An arginine in a surface loop stands out in the binding site on this target, a Toprim domain-containing protein from Candidatus Woesearchaeota. Around it lie helices bearing both basic and hydrophobic side chains. The binder is an antibody Fv. All structures and binding effects described here come from modeling and have not been tested experimentally.

Target sequence: MQAQDNKILLANPIERALKLDCAVIVEGIRDKRALKTLGFRHVFTINKPLYALAEEVASCYKQVIILTDLDAEGKRLYRRLKRELQRLGVRIEDGFRLAILRHTKIRQIEGLRSVENV

Starting Fv: VH: EVQLQQSGAELVRPGALVKLSCKASGFRFNNGNFHWVKQRPEQGLEWIGRITPLIGLTIYDPKFQGKASITADTSSNTAYLQLSSLTSEDTAVYYCARPDPDDFPNDLAYWGQGTSVTVSS VL: DIQMTQSPASLSVSVGETVTITCRASENKRLYIAWYQQKQGKSPQLLVYAASNLVDGVPSRFSGSGSGTQYSLKINSLQSEDFGNYYCQHNNTNISITFGGGTKLEIK

This is the structural model for those sequences.
Amino acid sequence: MQAQDNKILLANPIERALKLDCAVIVEGIRDKRALKTLGFRHVFTINKPLYALAEEVASCYKQVIILTDLDAEGKRLYRRLKRELQRLGVRIEDGFRLAILRHTKIRQIEGLRSVENV
Amino acid sequence: EVQLQQSGAELVRPGALVKLSCKASGFRFNNGNFHWVKQRPEQGLEWIGRITPLIGLTIYDPKFQGKASITADTSSNTAYLQLSSLTSEDTAVYYCARPDPDDFPNDLAYWGQGTSVTVSS
Amino acid sequence: DIQMTQSPASLSVSVGETVTITCRASENKRLYIAWYQQKQGKSPQLLVYAASNLVDGVPSRFSGSGSGTQYSLKINSLQSEDFGNYYCQHNNTNISITFGGGTKLEIK
């Protein structure tokens, strides 16, 4: 499948995610820019210890999408963040994350933005 | 400098179809969302919908489902608004607008000049 | 859907006066309120985002405030170039925009 065609398969998962009252947690600023390009307003970067970030997010949101990178390091961050957030009573919404894994070869979240630079 | 240049005024018959264009420059076309906003004479602003060109996702206000069709062409850096089954209620100025490329997706920092559509029998 | 009730619908005032325009939301949600100015025959211009953040280049006589269900745009020491229409806008989700009904600000 073409890279552009793969991202079109994300349209329905992204639309569903956009309708949720949730925050999105990503690793860095380039990942945040990618999510803003897709229409997400409530995006947090990992800029403090995970327990502190989880407390900050949980104070305002009861549902979170975790989009750390989909490599070994990012998967460890995902598991640690999920554990911290669930301890605080936050629900983890995995639909968008699983759609990226199922429908694309993208494993760096910033790659959601890398349809040809113009 | 960011610019949104809209197509010229349209005078059309009831029941017809019209397609308006909004050509973008000064930023990467796929680097954000495009919105369309309707303003009837001496009336307020009505949001029609938006497109995320990167993934082809369109979202419409329910009032415009079936009336409006929003598309984008990345090869020409142009967003389009198509209006079908025109009536006098569709007589309005239509604006394209967008956020800053790296800013919040619904804070409309940049606006086109507007396209006047007049539906007359 | 969250309804925005903007008031007043019109206001006739003199240069130098202080004006307050309000928007009331039908629900107390996590709202991000923007304010736009539209001068006669021109496109709207963004003045304020996220309730209280002034866009660069907008004169400091403009200020936004509010939280919960009530939000305001205040114009101190009104200038002749400030006459026109004002709209609030909420984006209460990642995807939807709703404009208030607008306020026409006219010279007395």

Numbering is sequential along each chain. Binder residues are marked VH or VL, and unmarked residues belong to the target. Initially, CDR-H3 and the VL loops surround the arginine, Arg41, while CDR-H2 lies against Ile14 and Leu38. Each design is compared with the baseline, the best design up to that point.

## Design 1

Introduced into the starting Fv, VH R50T/D103Y with VL R30E is a large predicted setback for binding. No reliable pose emerges. In the baseline, VL Arg30 in CDR-L1 forms a salt bridge with Asp21, hydrogen-bonds to the Cys60 backbone and rests on Tyr61, whereas both VH residues only graze the target. A glutamate facing Asp21 could be repelled, although the three mutations cannot be separated.

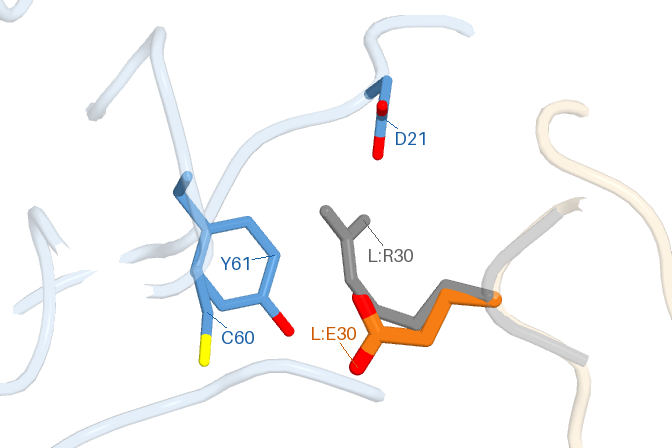
VL R30E is overlaid on the baseline pose near Asp21, Cys60 and Tyr61, with the old side chain gray, the new one orange and target residues blue. The close-ups each come from a single predicted structure, whose polar contacts are dashed; the discussion ignores those that don't recur across predictions.

## Design 2

Next to the baseline, the VH L57Q/D103T plus VL N94D variant is predicted to bind far worse. Its placement is uncertain. VL Asn94 in CDR-L3 ordinarily hydrogen-bonds to the backbone of Leu18 and Arg41, and aspartate lacks its side-chain donor. Losing the packing of VH Leu57 on Glu15 may also contribute, while VH Asp103 has little contact to lose.

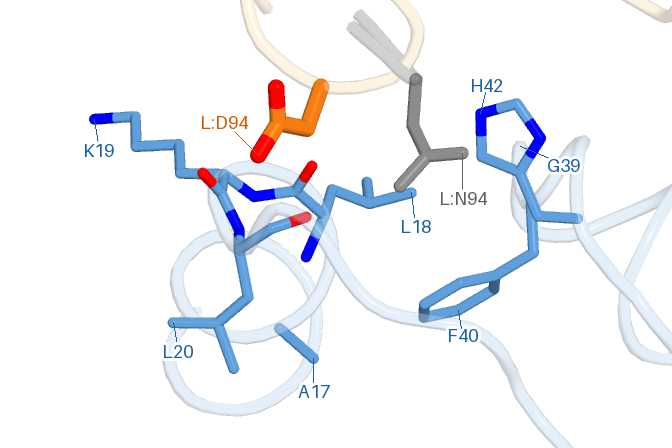
VL N94D is overlaid on the baseline pose near Leu18, Phe40 and His42.

## Design 3

If the binder takes on VH F104Y, its engagement with the target will likely be preserved. Either ring at this CDR-H3 position lies against Arg41, and the added hydroxyl finds no steady partner. The baseline stands.

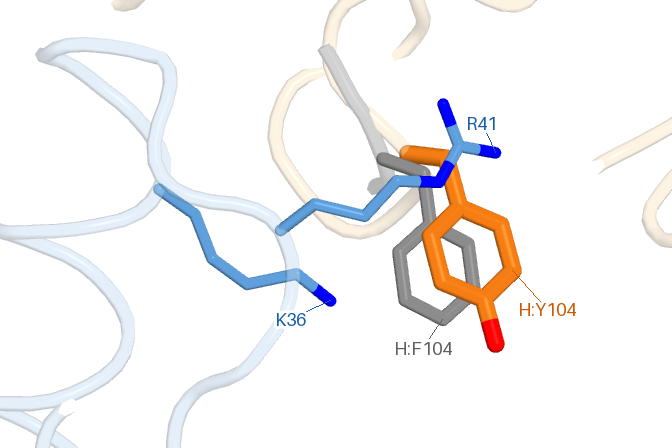
VH F104Y is shown with Lys36 and Arg41.

## Design 4

The modeled interface of VL Y32F is about as good as that of the baseline. This CDR-L1 ring still rests on Arg41 and His42 but loses its hydrogen bond to His42, which therefore seems dispensable. The mutation is not kept.

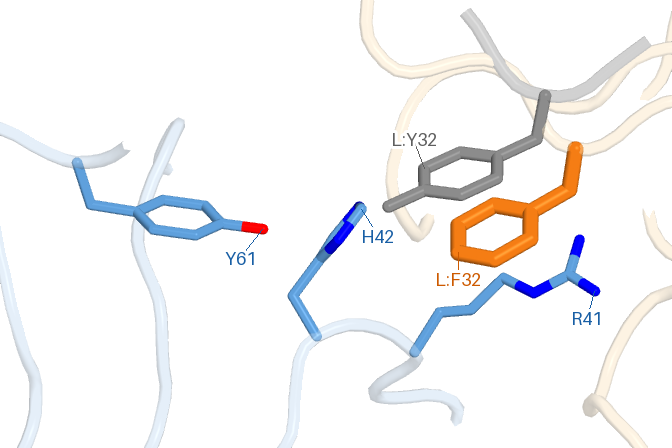
VL Y32F is shown with Arg41, His42 and Tyr61.

## Design 5

In this binder, VH R28L is predicted to be neutral. The CDR-H1 arginine only brushes Asn117, whereas leucine lies against Glu116 and Asn117. VH Asn33 gains a hydrogen bond to the Thr37 backbone, and VH Asp102 loses its main-chain bond to Lys36. These changes may offset one another, and the baseline stays.

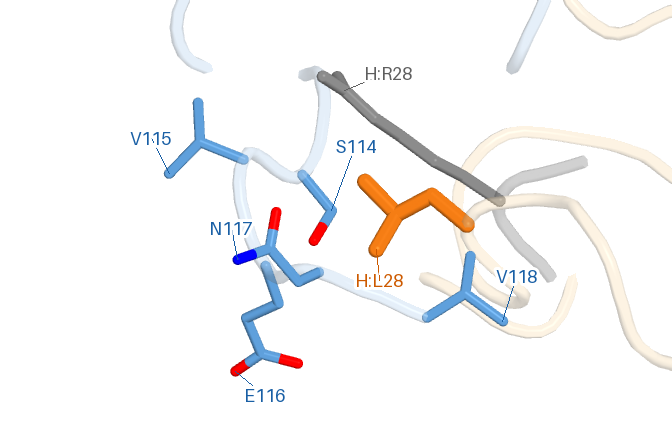
VH R28L is shown with Val115, Glu116 and Asn117.

## Design 6

The VH F104L variant is expected to bind about as well as the baseline. Leucine gives up the ring's contact with Arg41 and makes no lasting replacement, suggesting that this packing contributes little. It is not adopted.

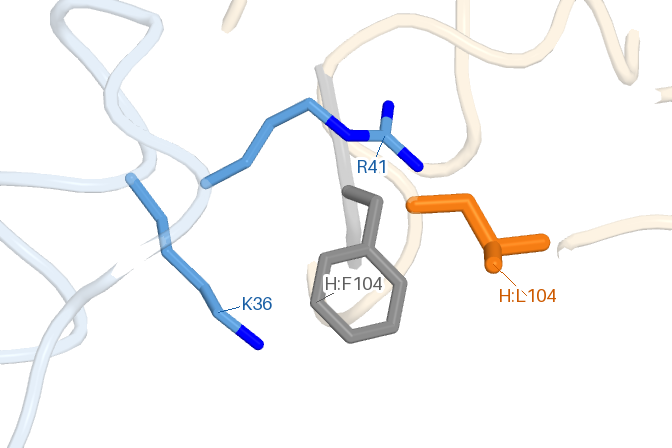
VH F104L is shown with Lys36 and Arg41.

## Design 7

With VH P99I and VL I95V/S96K, engagement will likely be enhanced, and this design becomes the baseline. VH Ile99 in CDR-H3 reaches Arg41, where proline had no steady contact. In CDR-L3, VL Val95 keeps Leu18 but releases Lys19, and both it and VL Lys96 hydrogen-bond to Arg41 through their main chains.

Elsewhere, VH Asn33 and VH Arg50 gain bonds to the backbone of Lys36 and Gly39, respectively, while VH Phe104 leaves Arg41 and VH Pro105 leaves Gly39. The loops appear to settle differently around Arg41, but no single mutation can be credited.

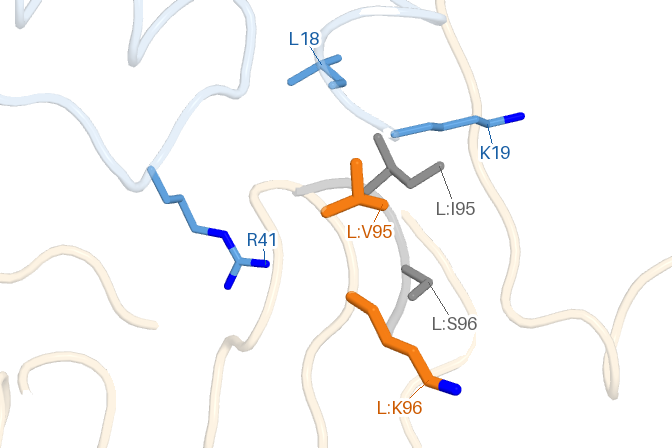
VL I95V/S96K is shown with Leu18, Lys19 and Arg41.

## Design 8

The interface of VH P101T with VL T93L/N94E is predicted to be far worse than that of the new baseline. The model finds no dependable arrangement. In the baseline, VH Pro101 rests on Lys36 and Thr37, the VL Thr93 main chain bonds to Arg41, and VL Asn94 bonds to the backbone of Cys22, Arg41 and His42. A longer, charged glutamate probably fits that network poorly, although the other mutations may share responsibility.

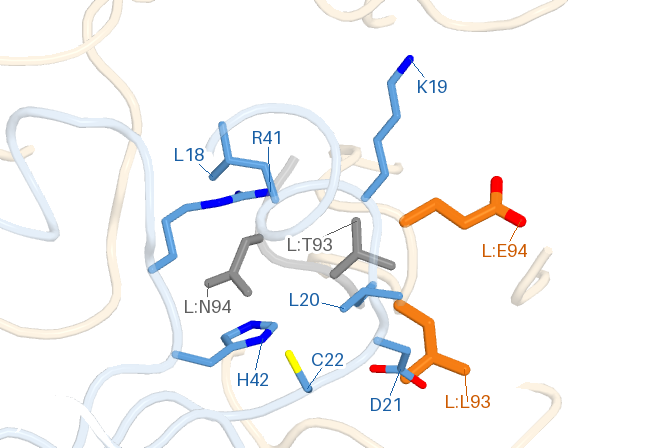
VL T93L/N94E is overlaid on the baseline pose near Leu18, Cys22, Arg41 and His42.

## Design 9

Introducing VH I55T with VL Y32D/N94T is a major setback in the model. Again the pose is unresolved. VH Ile55 normally covers Lys7, Ile14 and Leu38, and VL Tyr32 now lies against His42 and Tyr61. Smaller polar residues would cover these surfaces less well, and threonine at VL 94 lacks the amide that bonds to the target backbone. Any of these losses could matter.

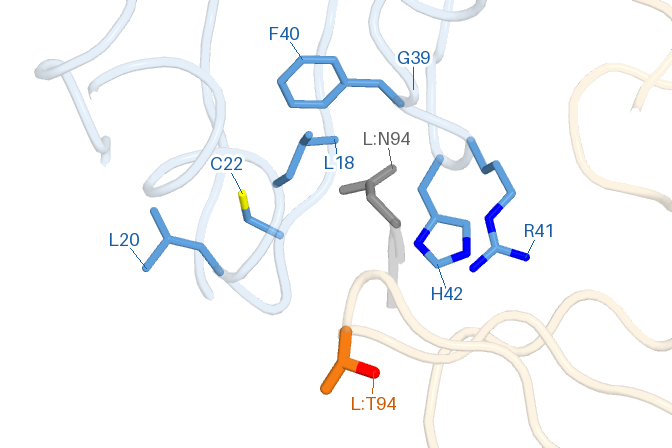
VL N94T is overlaid on the baseline pose near Leu18, Cys22, Phe40 and Arg41.

## Design 10

Relative to the baseline, VH F104D is predicted to bind better, and it is carried forward. The contacts do not explain the gain. Both side chains only skim Lys36, and some contacts disappear, including VH Ile59 with Leu18 and VL Tyr32 with Tyr61. Since tyrosine and leucine were neutral here in the starting Fv, a longer-range attraction between aspartate and this basic surface is one possibility.

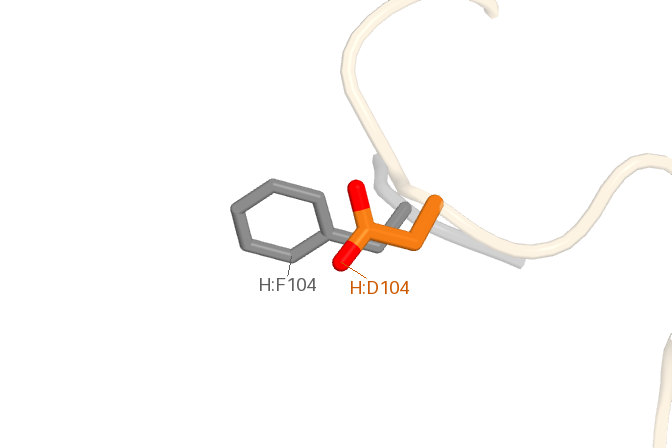
VH F104D is shown alone, with no target residue close enough to be drawn.

## Design 11

If the binder acquires VL R30Q, engagement will likely be maintained. In this baseline, VL Arg30 no longer pairs with Asp21 and simply rests on Cys60, as glutamine also does. The positive charge appears unnecessary in this pose, and the baseline is unchanged.

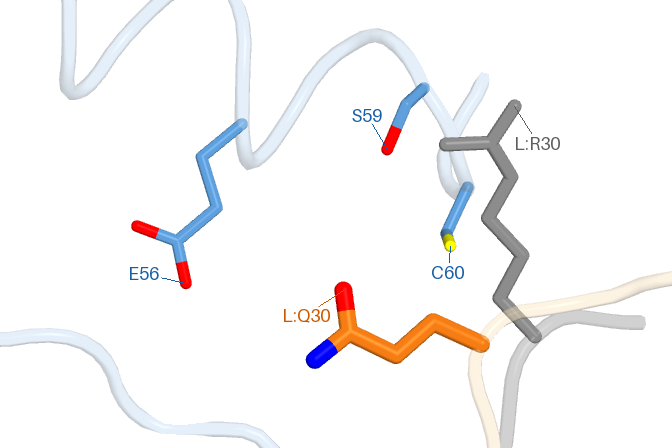
VL R30Q is shown near Glu56, Ser59 and Cys60, with the previous binder overlaid on the new pose.

## Design 12

The modeled interface of VH G32N/I55M/D100N is worse than that of the baseline. VH Met55 extends beyond Ile14 and Leu38 to Lys7, Leu10, Ala11 and Val115, while the new asparagines lose their predecessors' faint contacts with Thr37 and Lys36. VH Asn31 loses its hydrogen bonds to Thr37 and Arg113, and VL Asn94 its bond to Cys22. Wider packing apparently fails to compensate for these losses or for the removal of a negative charge.

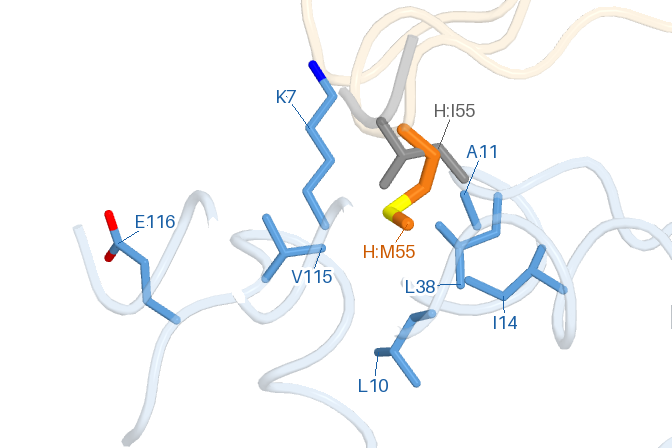
VH I55M is shown with Lys7, Leu10, Ala11, Ile14, Leu38 and Val115.

## Design 13

Together, VH D100S/N106Q and VL N92L are a predicted setback. VH Asn106 in CDR-H3 bonds to Lys36 and the Arg41 backbone and packs against Arg41, whereas glutamine makes only a main-chain bond to Arg41. The other two positions remain peripheral. VH Asp107 gains a salt bridge with Arg41, but VH Asn31 loses Thr37. The shorter amide may fit better at VH 106, although it is not tested alone.

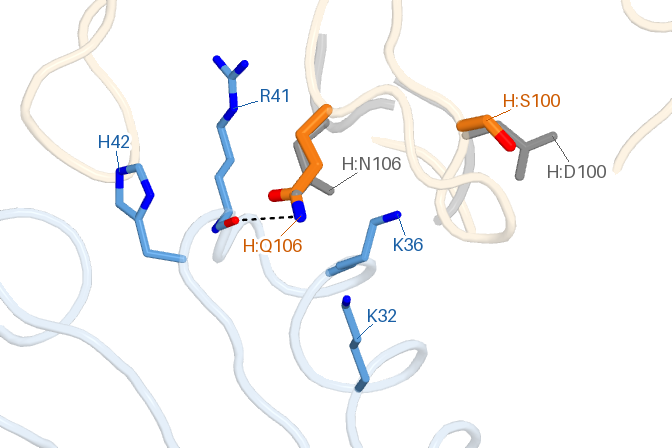
VH D100S/N106Q is shown with Lys32, Lys36, Arg41 and His42.

## Design 14

Against the baseline, VH L54F/N106V with VL N91R is expected to bind far worse. In CDR-H2, VH Phe54 spreads from Arg113 onto neighbors including Thr37, Leu38 and Val115, but VH Asn31 loses its bonds to Thr37 and Arg113. VH Val106 lacks the amide that reached Lys36. VL Arg91 keeps the packing on Arg41 but brings a positive charge beside it. Repulsion and lost hydrogen bonds plausibly outweigh the added packing.

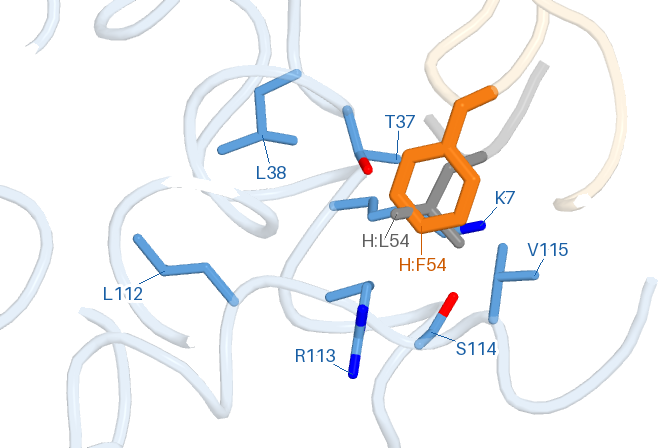
VH L54F is shown with Lys7, Thr37, Leu38, Arg113 and Val115.

## Design 15

With VH D102G, engagement will likely be impaired. The CDR-H3 aspartate forms salt bridges with Arg33 and Arg113, whereas glycine merely approaches Lys36. VH Asn31 also loses its bonds, and VH Pro101 its packing on Lys36. This single mutation suggests that the carboxylate both pairs with the arginines and steadies nearby contacts.

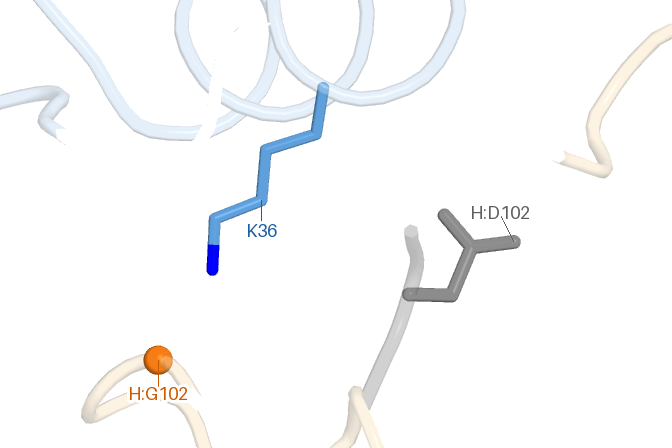
VH D102G is shown near Lys36, with the previous binder overlaid on the new pose.

## Design 16

The predicted interface of VH I59L roughly equals that of the baseline. Leucine at this CDR-H2 position settles on Glu15, which isoleucine only grazes. VH Asn106 gains packing on Lys36, while VL Asn94 loses a main-chain bond to Arg41. The exchange appears even and is not retained.

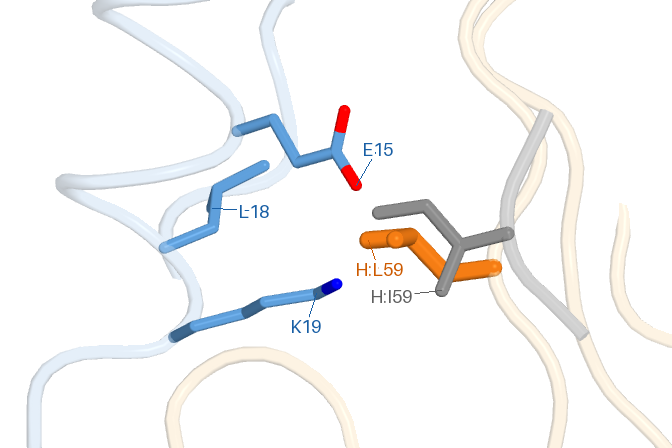
VH I59L is shown with Glu15, Leu18 and Lys19.

## Design 17

Introduced into this binder, VH P101K is a predicted setback. Proline rests on Lys36 and Thr37 and bonds to Lys36 through its main chain, whereas lysine only brushes Arg33. VH Asn31 loses Thr37, and VL Asn94 and VL Val95 lose main-chain bonds to Arg41. A flexible, positive side chain probably suits this basic helix less well than a compact, rigid ring.

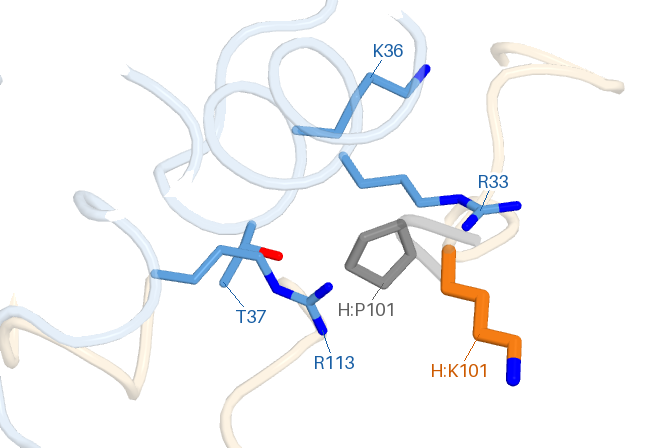
VH P101K is shown with Arg33, Lys36, Thr37 and Arg113.

## Final design and target preferences

The best design overall is design 10, carrying VH P99I/F104D and VL I95V/S96K. It is predicted to bind far better than the starting Fv, and its interface is modeled with confidence.

Final Fv: VH: EVQLQQSGAELVRPGALVKLSCKASGFRFNNGNFHWVKQRPEQGLEWIGRITPLIGLTIYDPKFQGKASITADTSSNTAYLQLSSLTSEDTAVYYCARIDPDDDPNDLAYWGQGTSVTVSS VL: DIQMTQSPASLSVSVGETVTITCRASENKRLYIAWYQQKQGKSPQLLVYAASNLVDGVPSRFSGSGSGTQYSLKINSLQSEDFGNYYCQHNNTNVKITFGGGTKLEIK

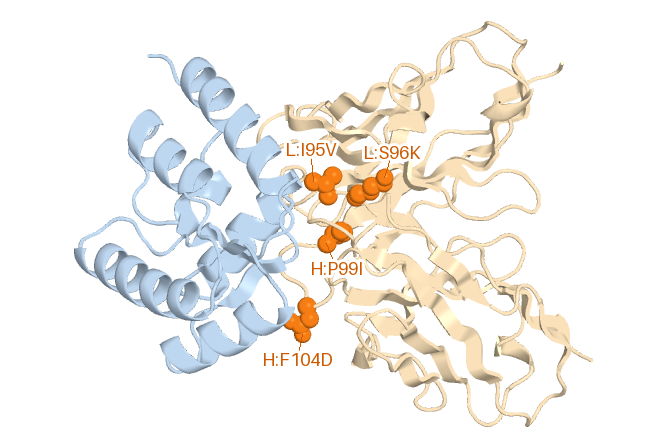
The final complex is shown with the target pale blue, the binder pale orange and side chains that differ from the start as orange spheres.

The predictions favor a binder that surrounds Arg41 and hydrogen-bonds to the nearby backbone, using short amides at VL 94 and VH 106 and the main chain of CDR-L3. Support for those amides comes from combined mutations only. Single mutations more directly support aspartate at VH 102, between Arg33 and Arg113, proline at VH 101, against Lys36 and Thr37, and aspartate at VH 104, which makes no firm contact.

Aliphatic residues at VH 55 and VL 95 cover Ile14, Leu38 and Leu18, while VL 30, VL 32 and VH 59 tolerate modest substitutions. The models disfavor added positive charge near Arg33, Lys36 or Arg41. They also disfavor combinations that enlarge CDR-H2 side chains at the expense of polar contacts, particularly those of VH Asn31 with Thr37 and Arg113.